# Changing a minibinder against a GRAM domain-containing protein

The target, from an Actinomycetes GRAM domain-containing protein: MNNGDHVVLRAMANLWRGAESVGGRLTLTDQHLSFRAHALNLQTAPLDIPVGQIVGTRKYRNMGFVPNGLAVLTRDGVEYRFVVRKRDRWIERLAELTS

The 94-residue starting binder: NEELTEKEKRELVRFAKNLLNTVEKHFFDDDEEEEKLNEEQRKDLKEIRELIRLAREAIEKKRFRALLEILKRLFIKVKKVLKKRGDDDDDDDN

Predicted complex (target, then binder):
């Protein structure tokens, strides 16, 4: 994430890394969707997804039943599974930036 | 066969922490929404909060059988609360 980017949304979130749901902060700017793990989760590599690489989103039920999963699909076929409240806000803003 | 291996204990704790975190984030991550709750909703959230506290205590004290029972109760309660509120997103169910 470029520090000079305009922040569109920012919230506490989780990112699934294998079997572990890593806590952190999800930030959407006009240039990137970025995830930064909390200090307690130490050394989780920063994730920066250029908005132009995002091809779609998908809602999912986190752990099979909680309606707070947001998956982001990228052009290289990678799916990033986030856990965040108010998923429709993220979907709407991502659609605006990727249209 | 009745005893959990060390690997199984680690996996249970990881599962438990993930479950507790996602439930907590879903129900308690927005103070404005908590202020709008009616009495029944407040009672539901109080019970969920207590189950989360008990589960975390069980993790800390390594009480794995108690942890399993608490997680079962939490799962059942959360599913009932989600159904009552219509918090289930129809797009998730397809």
């Amino acid at each position: 994430m470029n520090n000079g980017d305009h922040v569109v949304l920012r919230a506490m979130a989780n990112l699934w890394r294998g079997a572990e749901s890593v806590g952190g902060r999800l930030t959407l700017t006009d240039q990137h969707l970025s995830f930064r793990a909390h200090a307690l989760n130490l050394q989780t590599a920063p994730l920066d997804i250029p908005v132009g690489q995002i091809v779609g989103t998908r809602k999912y039920r986190n752990m099979g039943f909680v309606p707070n999963g947001l998956a982001v699909l990228t052009r290289d076929g990678v799916e990033y599974r986030f856990v965040v409240r108010k998923r429709d806000r993220w979907i709407e803003r991502l659609a605006e930036l990727t249209s | 066969n009745e005893e959990l291996t060390e690997k199984e204990k680690r996996e249970l704790v990881r599962f438990a922490k993930n479950l507790l975190n996602t439930v907590e984030k879903h129900f308690f991550d927005d103070d404005e929404e908590e202020e709008k709750l009616n009495e029944e909703q407040r009672k539901d959230l109080k019970e969920i909060r207590e189950l989360i506290r008990l589960a975390r205590e069980a993790i800390e004290k390594k009480r794995f059988r108690a942890l399993l029972e608490i997680l079962k109760r939490l799962f059942i309660k959360v599913k009932k609360v989600l159904k009552k509120r219509g918090d289930d997103d129809d797009d998730d169910d397809n």

The site combined a hydrophobic target loop (M63, F65, V66, P67), strand residues including A13 and W16, and basic residues such as R61, R85 and K86. The binder met it mainly with helices 1 and 4 and acidic loops.

All structures and effects described here were computed by a prediction model, not measured. Each candidate changed the parent, the best binder at that point.

## K79Q

Binder K79, in helix 4, lay against target F65. With K79Q, predicted binding appeared greatly diminished. The candidate could not be placed reliably, so contacts did not explain the drop.

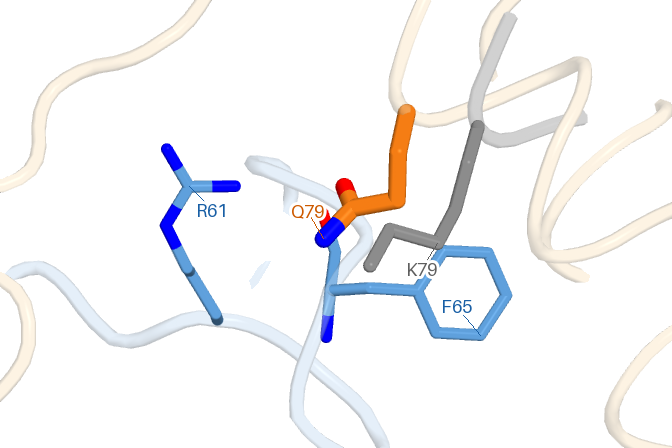
K79Q near target R61 and F65, with the old side chain gray, the new one orange and target residues blue. In every panel, a dashed line is a polar contact in that particular model; only those that persist from model to model count as bonds in the text.

## F15E, L19Y, V78T and K79R

Binder F15 and L19 touched target M63, while binder L19, V78 and K79 surrounded target F65. According to the model, these changes likely diminished binding. The placement was uncertain, but added polarity may have suited this hydrophobic loop poorly.

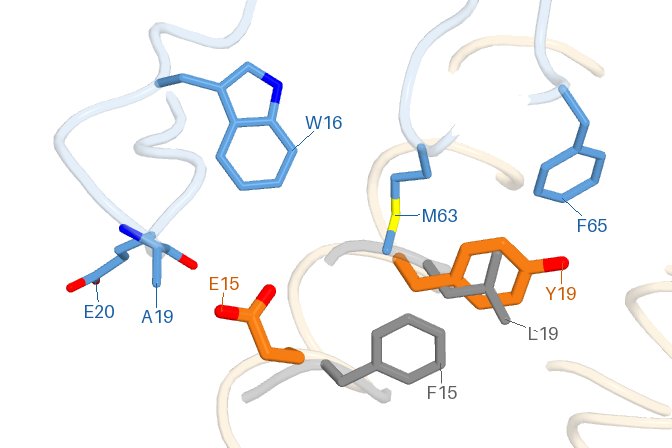
L19Y and F15E, laid onto the parent's pose, near target W16, M63 and F65.

## E33L, D87E, D88L and D89E

Binder E33 and D88 formed salt bridges with target R85 and R61, respectively; binder D87 and D89 were peripheral. The candidate was predicted to bind much more loosely than the parent. No dependable pose emerged, perhaps because leucine cannot pair with arginine's charge.

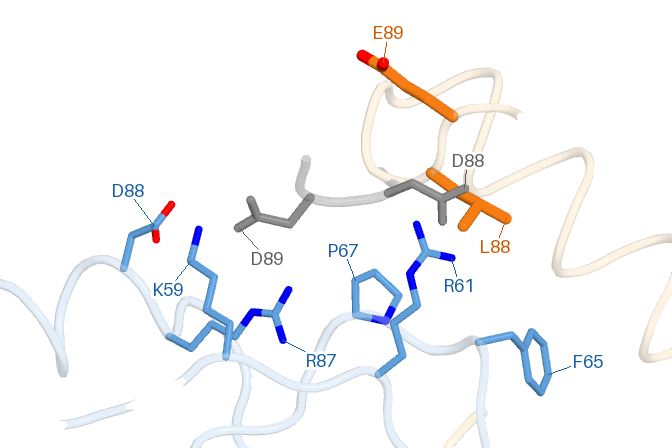
D88L and D89E near target K59, R61 and R87.

## T22L, F27Q, F75M and D92W

Binder T22 hydrogen-bonded to target N62 and N68, and binder F75 touched target F65; the other positions only grazed the target. These changes greatly weakened the modelled interaction. The geometry was unresolved, though losing threonine's hydroxyl was a plausible cost.

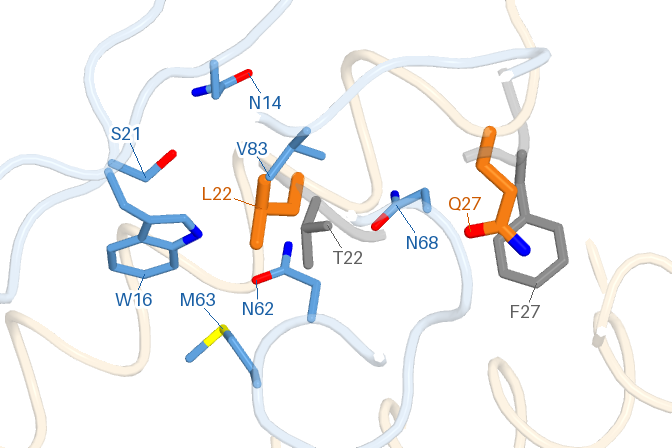
T22L and F27Q with target N62, M63 and N68.

## R14I, L82T, D88H and D93E

Binder R14 touched target A19, and binder L82 met target F65 and P67. Target R61 paired with binder D88 and brushed binder D93. The candidate fell far short of the parent in predicted binding. It had no trustworthy pose; lost charge and hydrophobic bulk may both have mattered.

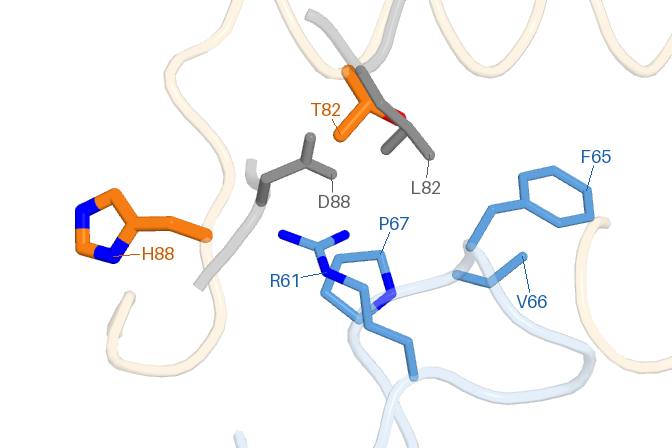
D88H and L82T near target R61, F65 and P67.

## L19I, D30V and D91E

Binder L19 touched target M63 and F65, binder D30 paired with target K86, and binder D91 met target K59. With these changes, predicted binding appeared sharply reduced. Without a reliable placement, the cause stayed open.

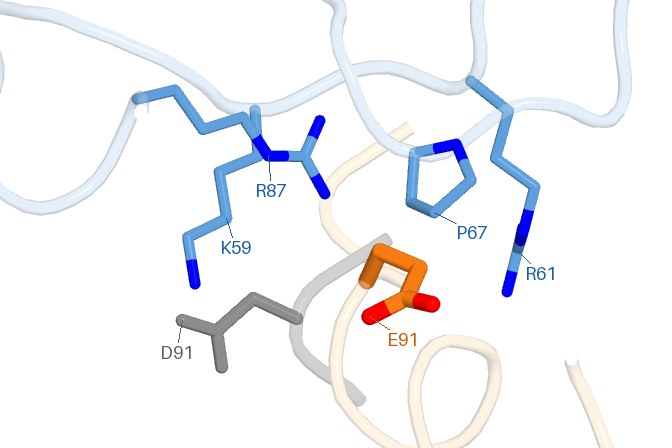
D91E near target K59, R61 and R87.

## N18A, K25I and D89P

Binder N18 touched target W16 and M63 and hydrogen-bonded to the target's A19 backbone. Binder K25 met target A13, and binder D89 grazed target R61. The model indicated that the changes likely enhanced binding greatly, and this candidate became the parent.

Binder I25 reached target A13, V83, V84 and R85. Binder A18 kept its packing without the hydrogen bond, P89 made no lasting contact, and D88 stopped packing against target R61. Isoleucine plausibly suited the hydrophobic patch better than lysine, although no change was tested alone.

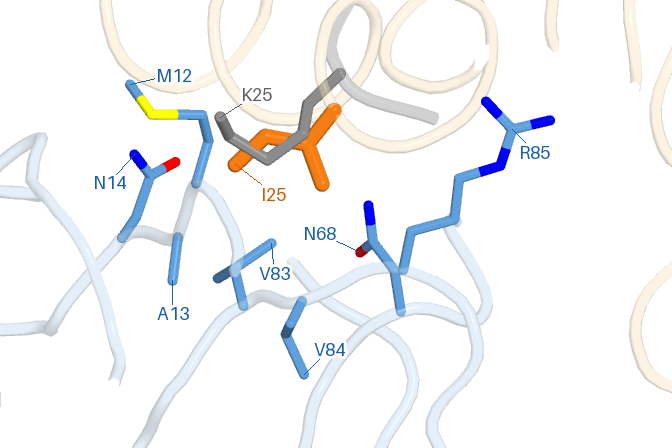
K25I near target A13, V83, V84 and R85.

## F15L, F75L, K79A and D91V

Binder F15 touched target M63, binder F75 and K79 touched target F65, and binder D91 now paired with target R87. The result was a looser predicted binder. Binder L75 still met target F65, but L15, A79 and V91 made little or no contact, suggesting a cost from lost packing and charge pairing.

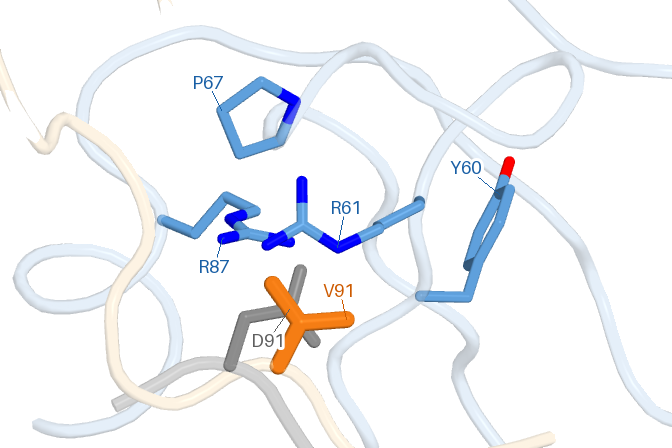
D91V near target R61, P67 and R87.

## D30R, L82N, D88R and D91V

Binder D30 and D91 paired with target K86 and R87, respectively; binder L82 touched target F65 and P67, and binder D88 grazed target R61. The changes severely weakened the computed interaction. Those salt bridges vanished and binder N82 scarcely reached the loop. The basic site may also have repelled the new arginines.

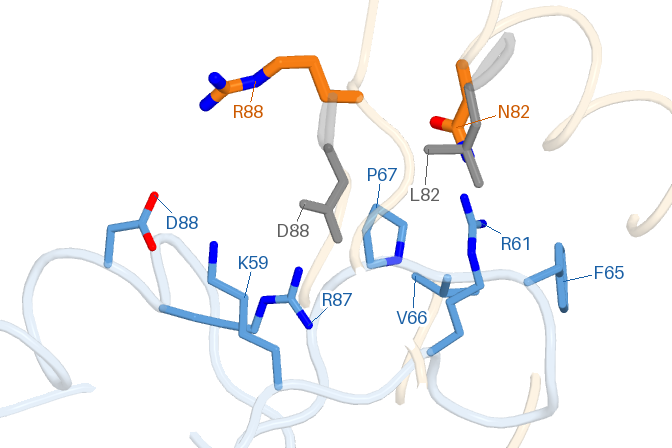
L82N and D88R near target R61, F65 and P67.

## F15E, D30Q and F75L

Binder F15, D30 and F75 contacted target M63, K86 and F65, respectively. The candidate was predicted to underperform the parent. Binder L75 kept its contact, so the likelier costs were the faint packing of E15 and the salt bridge missing at Q30.

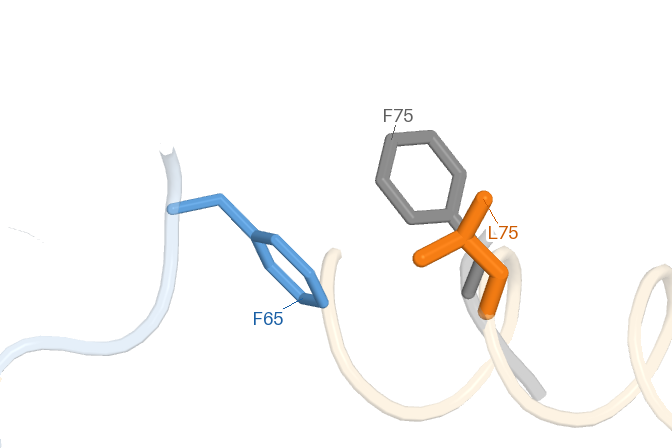
F75L beside target F65.

## I25L, D87E, D90K and D91E

Binder I25 covered the patch around target V83, and binder D91 paired with target R87; binder D87 and D90 made little or no contact. Predicted binding appeared essentially unaffected. Binder L25 touched target M12, A13 and V83, apparently an adequate substitute. Binder E91 lost the salt bridge, suggesting it was dispensable here.

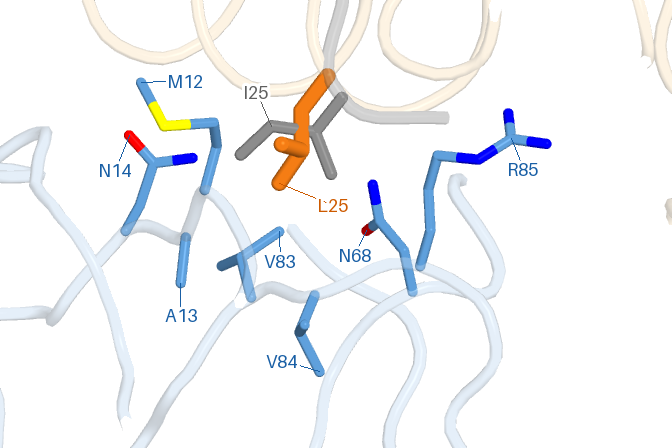
I25L near target M12, A13 and V83.

## F28I, E33P, L82P and D88N

Binder E33 paired with target R85 and K86, and binder L82 touched target F65 and P67; binder F28 and D88 were marginal. By the model's account, the changes likely reduced binding. None of the new residues held a contact, although binder N21 gained hydrogen bonds to target S21. The prolines may also have disturbed helices 2 and 4.

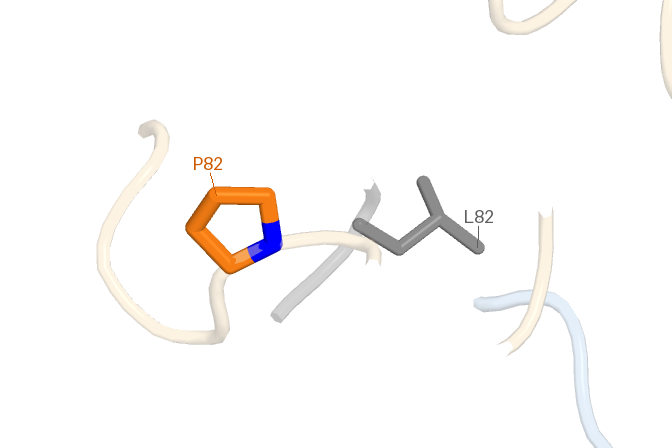
L82P, with the parent laid onto the candidate's pose and no target residue close enough to draw.

## A18H, N21R, I25V and D88N

Binder A18 touched target W16 and M63, and binder I25 covered the target's V83 patch; binder N21 and D88 made glancing contacts. The candidate was modelled as a far looser binder. Binder H18 gained a hydrogen bond to target S21 and binder V25 still packed, but T22 lost its side-chain hydrogen bonds to target N62 and N68. Bulkier neighbours may have displaced it.

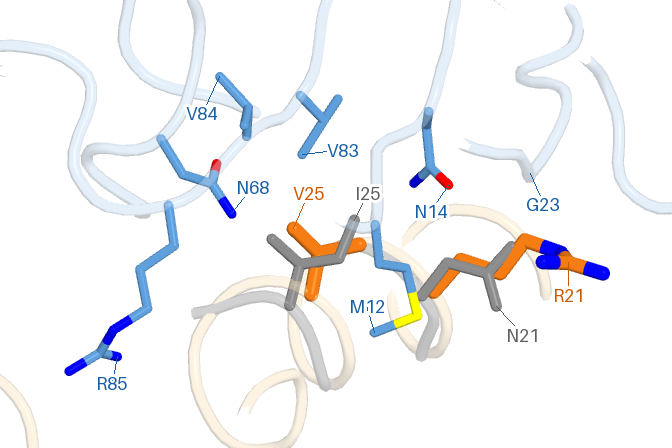
I25V and N21R near target M12, N14, G23 and V83.

## H26Y, F27M, L82S and D88N

Binder H26 touched target V66 and P67, its backbone bonding to target R85. Binder L82 met target F65 and P67; binder F27 and D88 were peripheral. The changes greatly weakened the predicted interaction. Binder Y26 preserved histidine's contacts and new salt bridges formed elsewhere, leaving the lost packing at small, polar S82 as the likeliest cause.

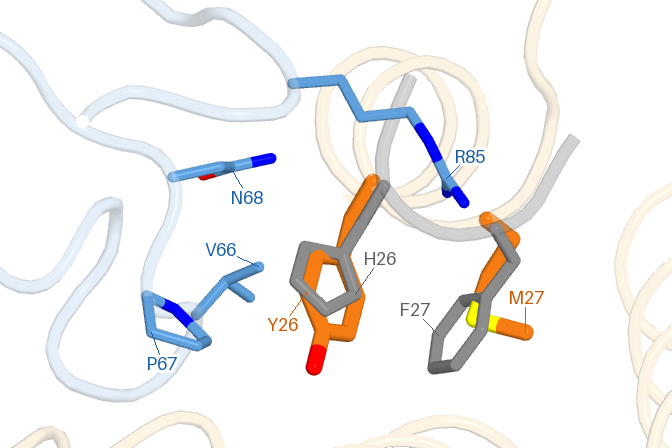
H26Y and F27M near target V66, P67 and R85.

## H26Q

Only binder H26, resting against target V66 and P67, was changed. The candidate was predicted to outbind the parent and replaced it. Binder Q26 gave up target P67, kept target V66 and R85, and hydrogen-bonded to target N68. Binder N21 also bonded to target S21. The added hydrogen bonds probably outweighed the lost packing.

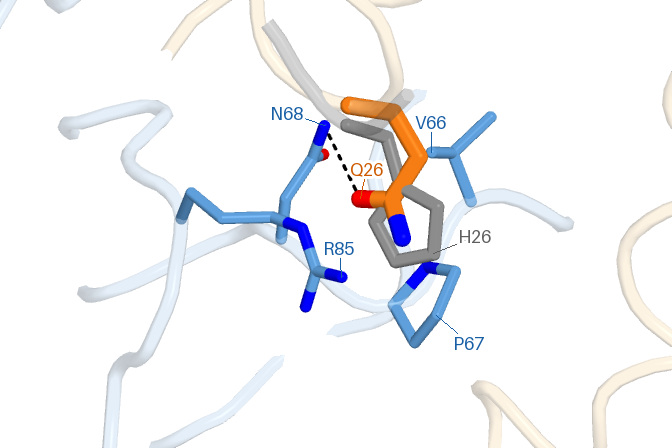
H26Q near target V66, P67, N68 and R85.

## Q26H, D29S, L82I and D87E

Binder Q26 contacted target V66, N68 and R85, and binder L82 now touched target V66 and P67. Target R85 lay against binder D29 and brushed binder D87. With these changes, predicted binding appeared enhanced, and the candidate became the parent.

Binder H26 regained target P67, I82 kept leucine's contacts, and S29 made only faint ones. Binder E87 and D92 formed salt bridges with target R85 and R87, respectively, and the binder's P89 backbone bonded to target R61. Since glutamine had beaten histidine in isolation, the gain probably depended on the accompanying changes.

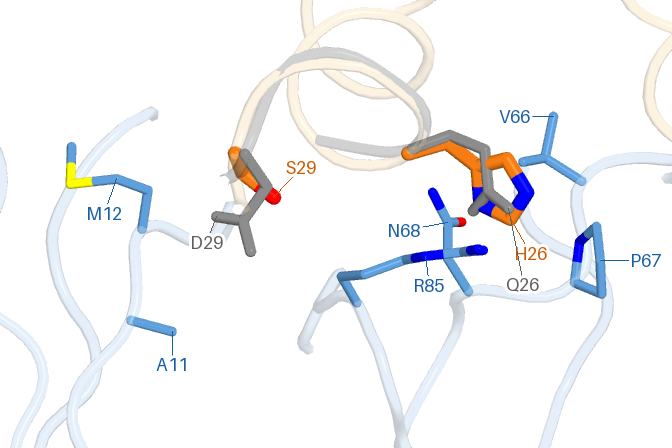
Q26H and D29S near target M12, V66, P67 and R85.

## T22V, F75K, I82A and K83R

Binder T22 bonded to target N62 and N68, binder F75 and I82 covered the hydrophobic loop, and binder K83 had no stable partner. The model suggested that binding likely fell steeply. Binder V22 lost the side-chain hydrogen bonds and A82 lost contact, while K75 still touched target F65. The missing hydroxyl and bulk probably both contributed.

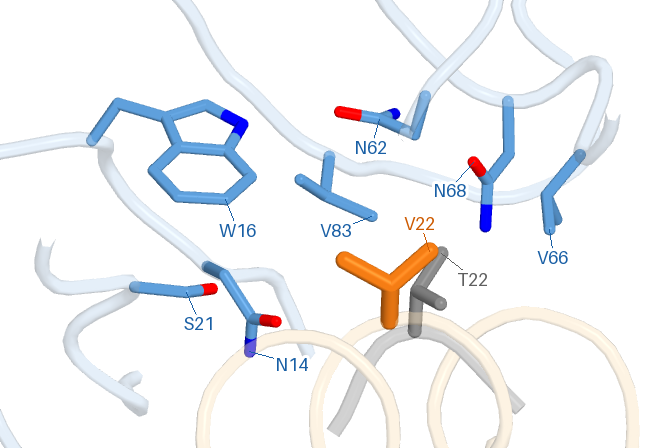
T22V near target N62, V66 and N68.

## T22Y, I25L and I82R

Binder T22 bonded to target N62 and N68, binder I25 covered the target's V83 patch, and binder I82 touched target V66 and P67. The candidate was expected to bind far more loosely. The pose shifted: binder Y22 packed without hydrogen bonds, R82 held no contact, and L19 and H26 lost packing against the target loop. Leucine had been tolerated at binder position 25, making tyrosine's bulk and arginine's charge the likelier causes.

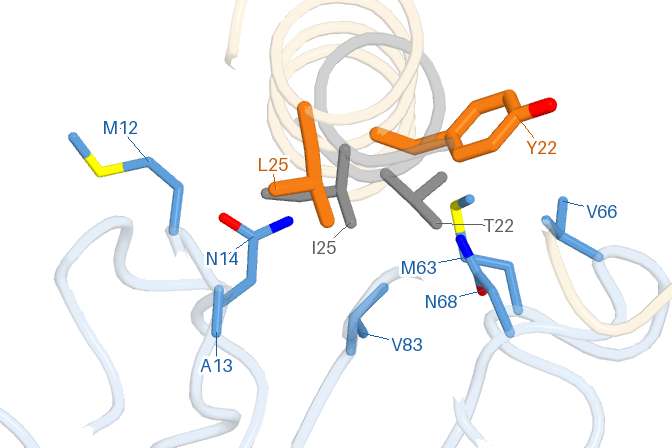
I25L and T22Y near target A13, M63, N68 and V83.

## What this target wants from a binder

The best design came from Q26H, D29S, L82I and D87E. Overall it carried N18A, K25I, D29S, L82I, D87E and D89P, and it was predicted to bind far better than the start, with a confidently modelled interface.

Its sequence: NEELTEKEKRELVRFAKALLNTVEIHFFSDDEEEEKLNEEQRKDLKEIRELIRLAREAIEKKRFRALLEILKRLFIKVKKVIKKRGEDPDDDDN

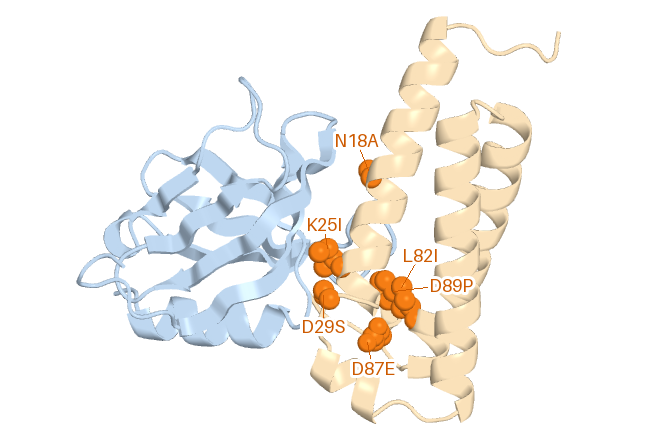
The final complex, with the target pale blue, the binder pale orange and side chains differing from the start as orange spheres.

On binder helix 1, the predictions favored isoleucine or leucine at 25 for target M12, A13 and V83, and threonine at 22 for hydrogen bonds to target N62 and N68. Small alanine fitted at binder position 18, and histidine or glutamine served at 26.

Around the target's M63 to P67 loop, they favored hydrophobic binder residues: F15, L19, F75, V78, and leucine or isoleucine at 82. Acidic binder residues at 30, 33, 87 and 92 complemented target R85, K86 and R87, although the binder's own R85 remained close to the like charge of target R85.

The predictions disfavored K79Q in the starting binder. They also disfavored candidates that replaced binder T22, put small, polar or charged residues at 82, introduced helical prolines, or removed the acids at 30 and 33. Those changes always came in groups, so their individual costs remain inferences.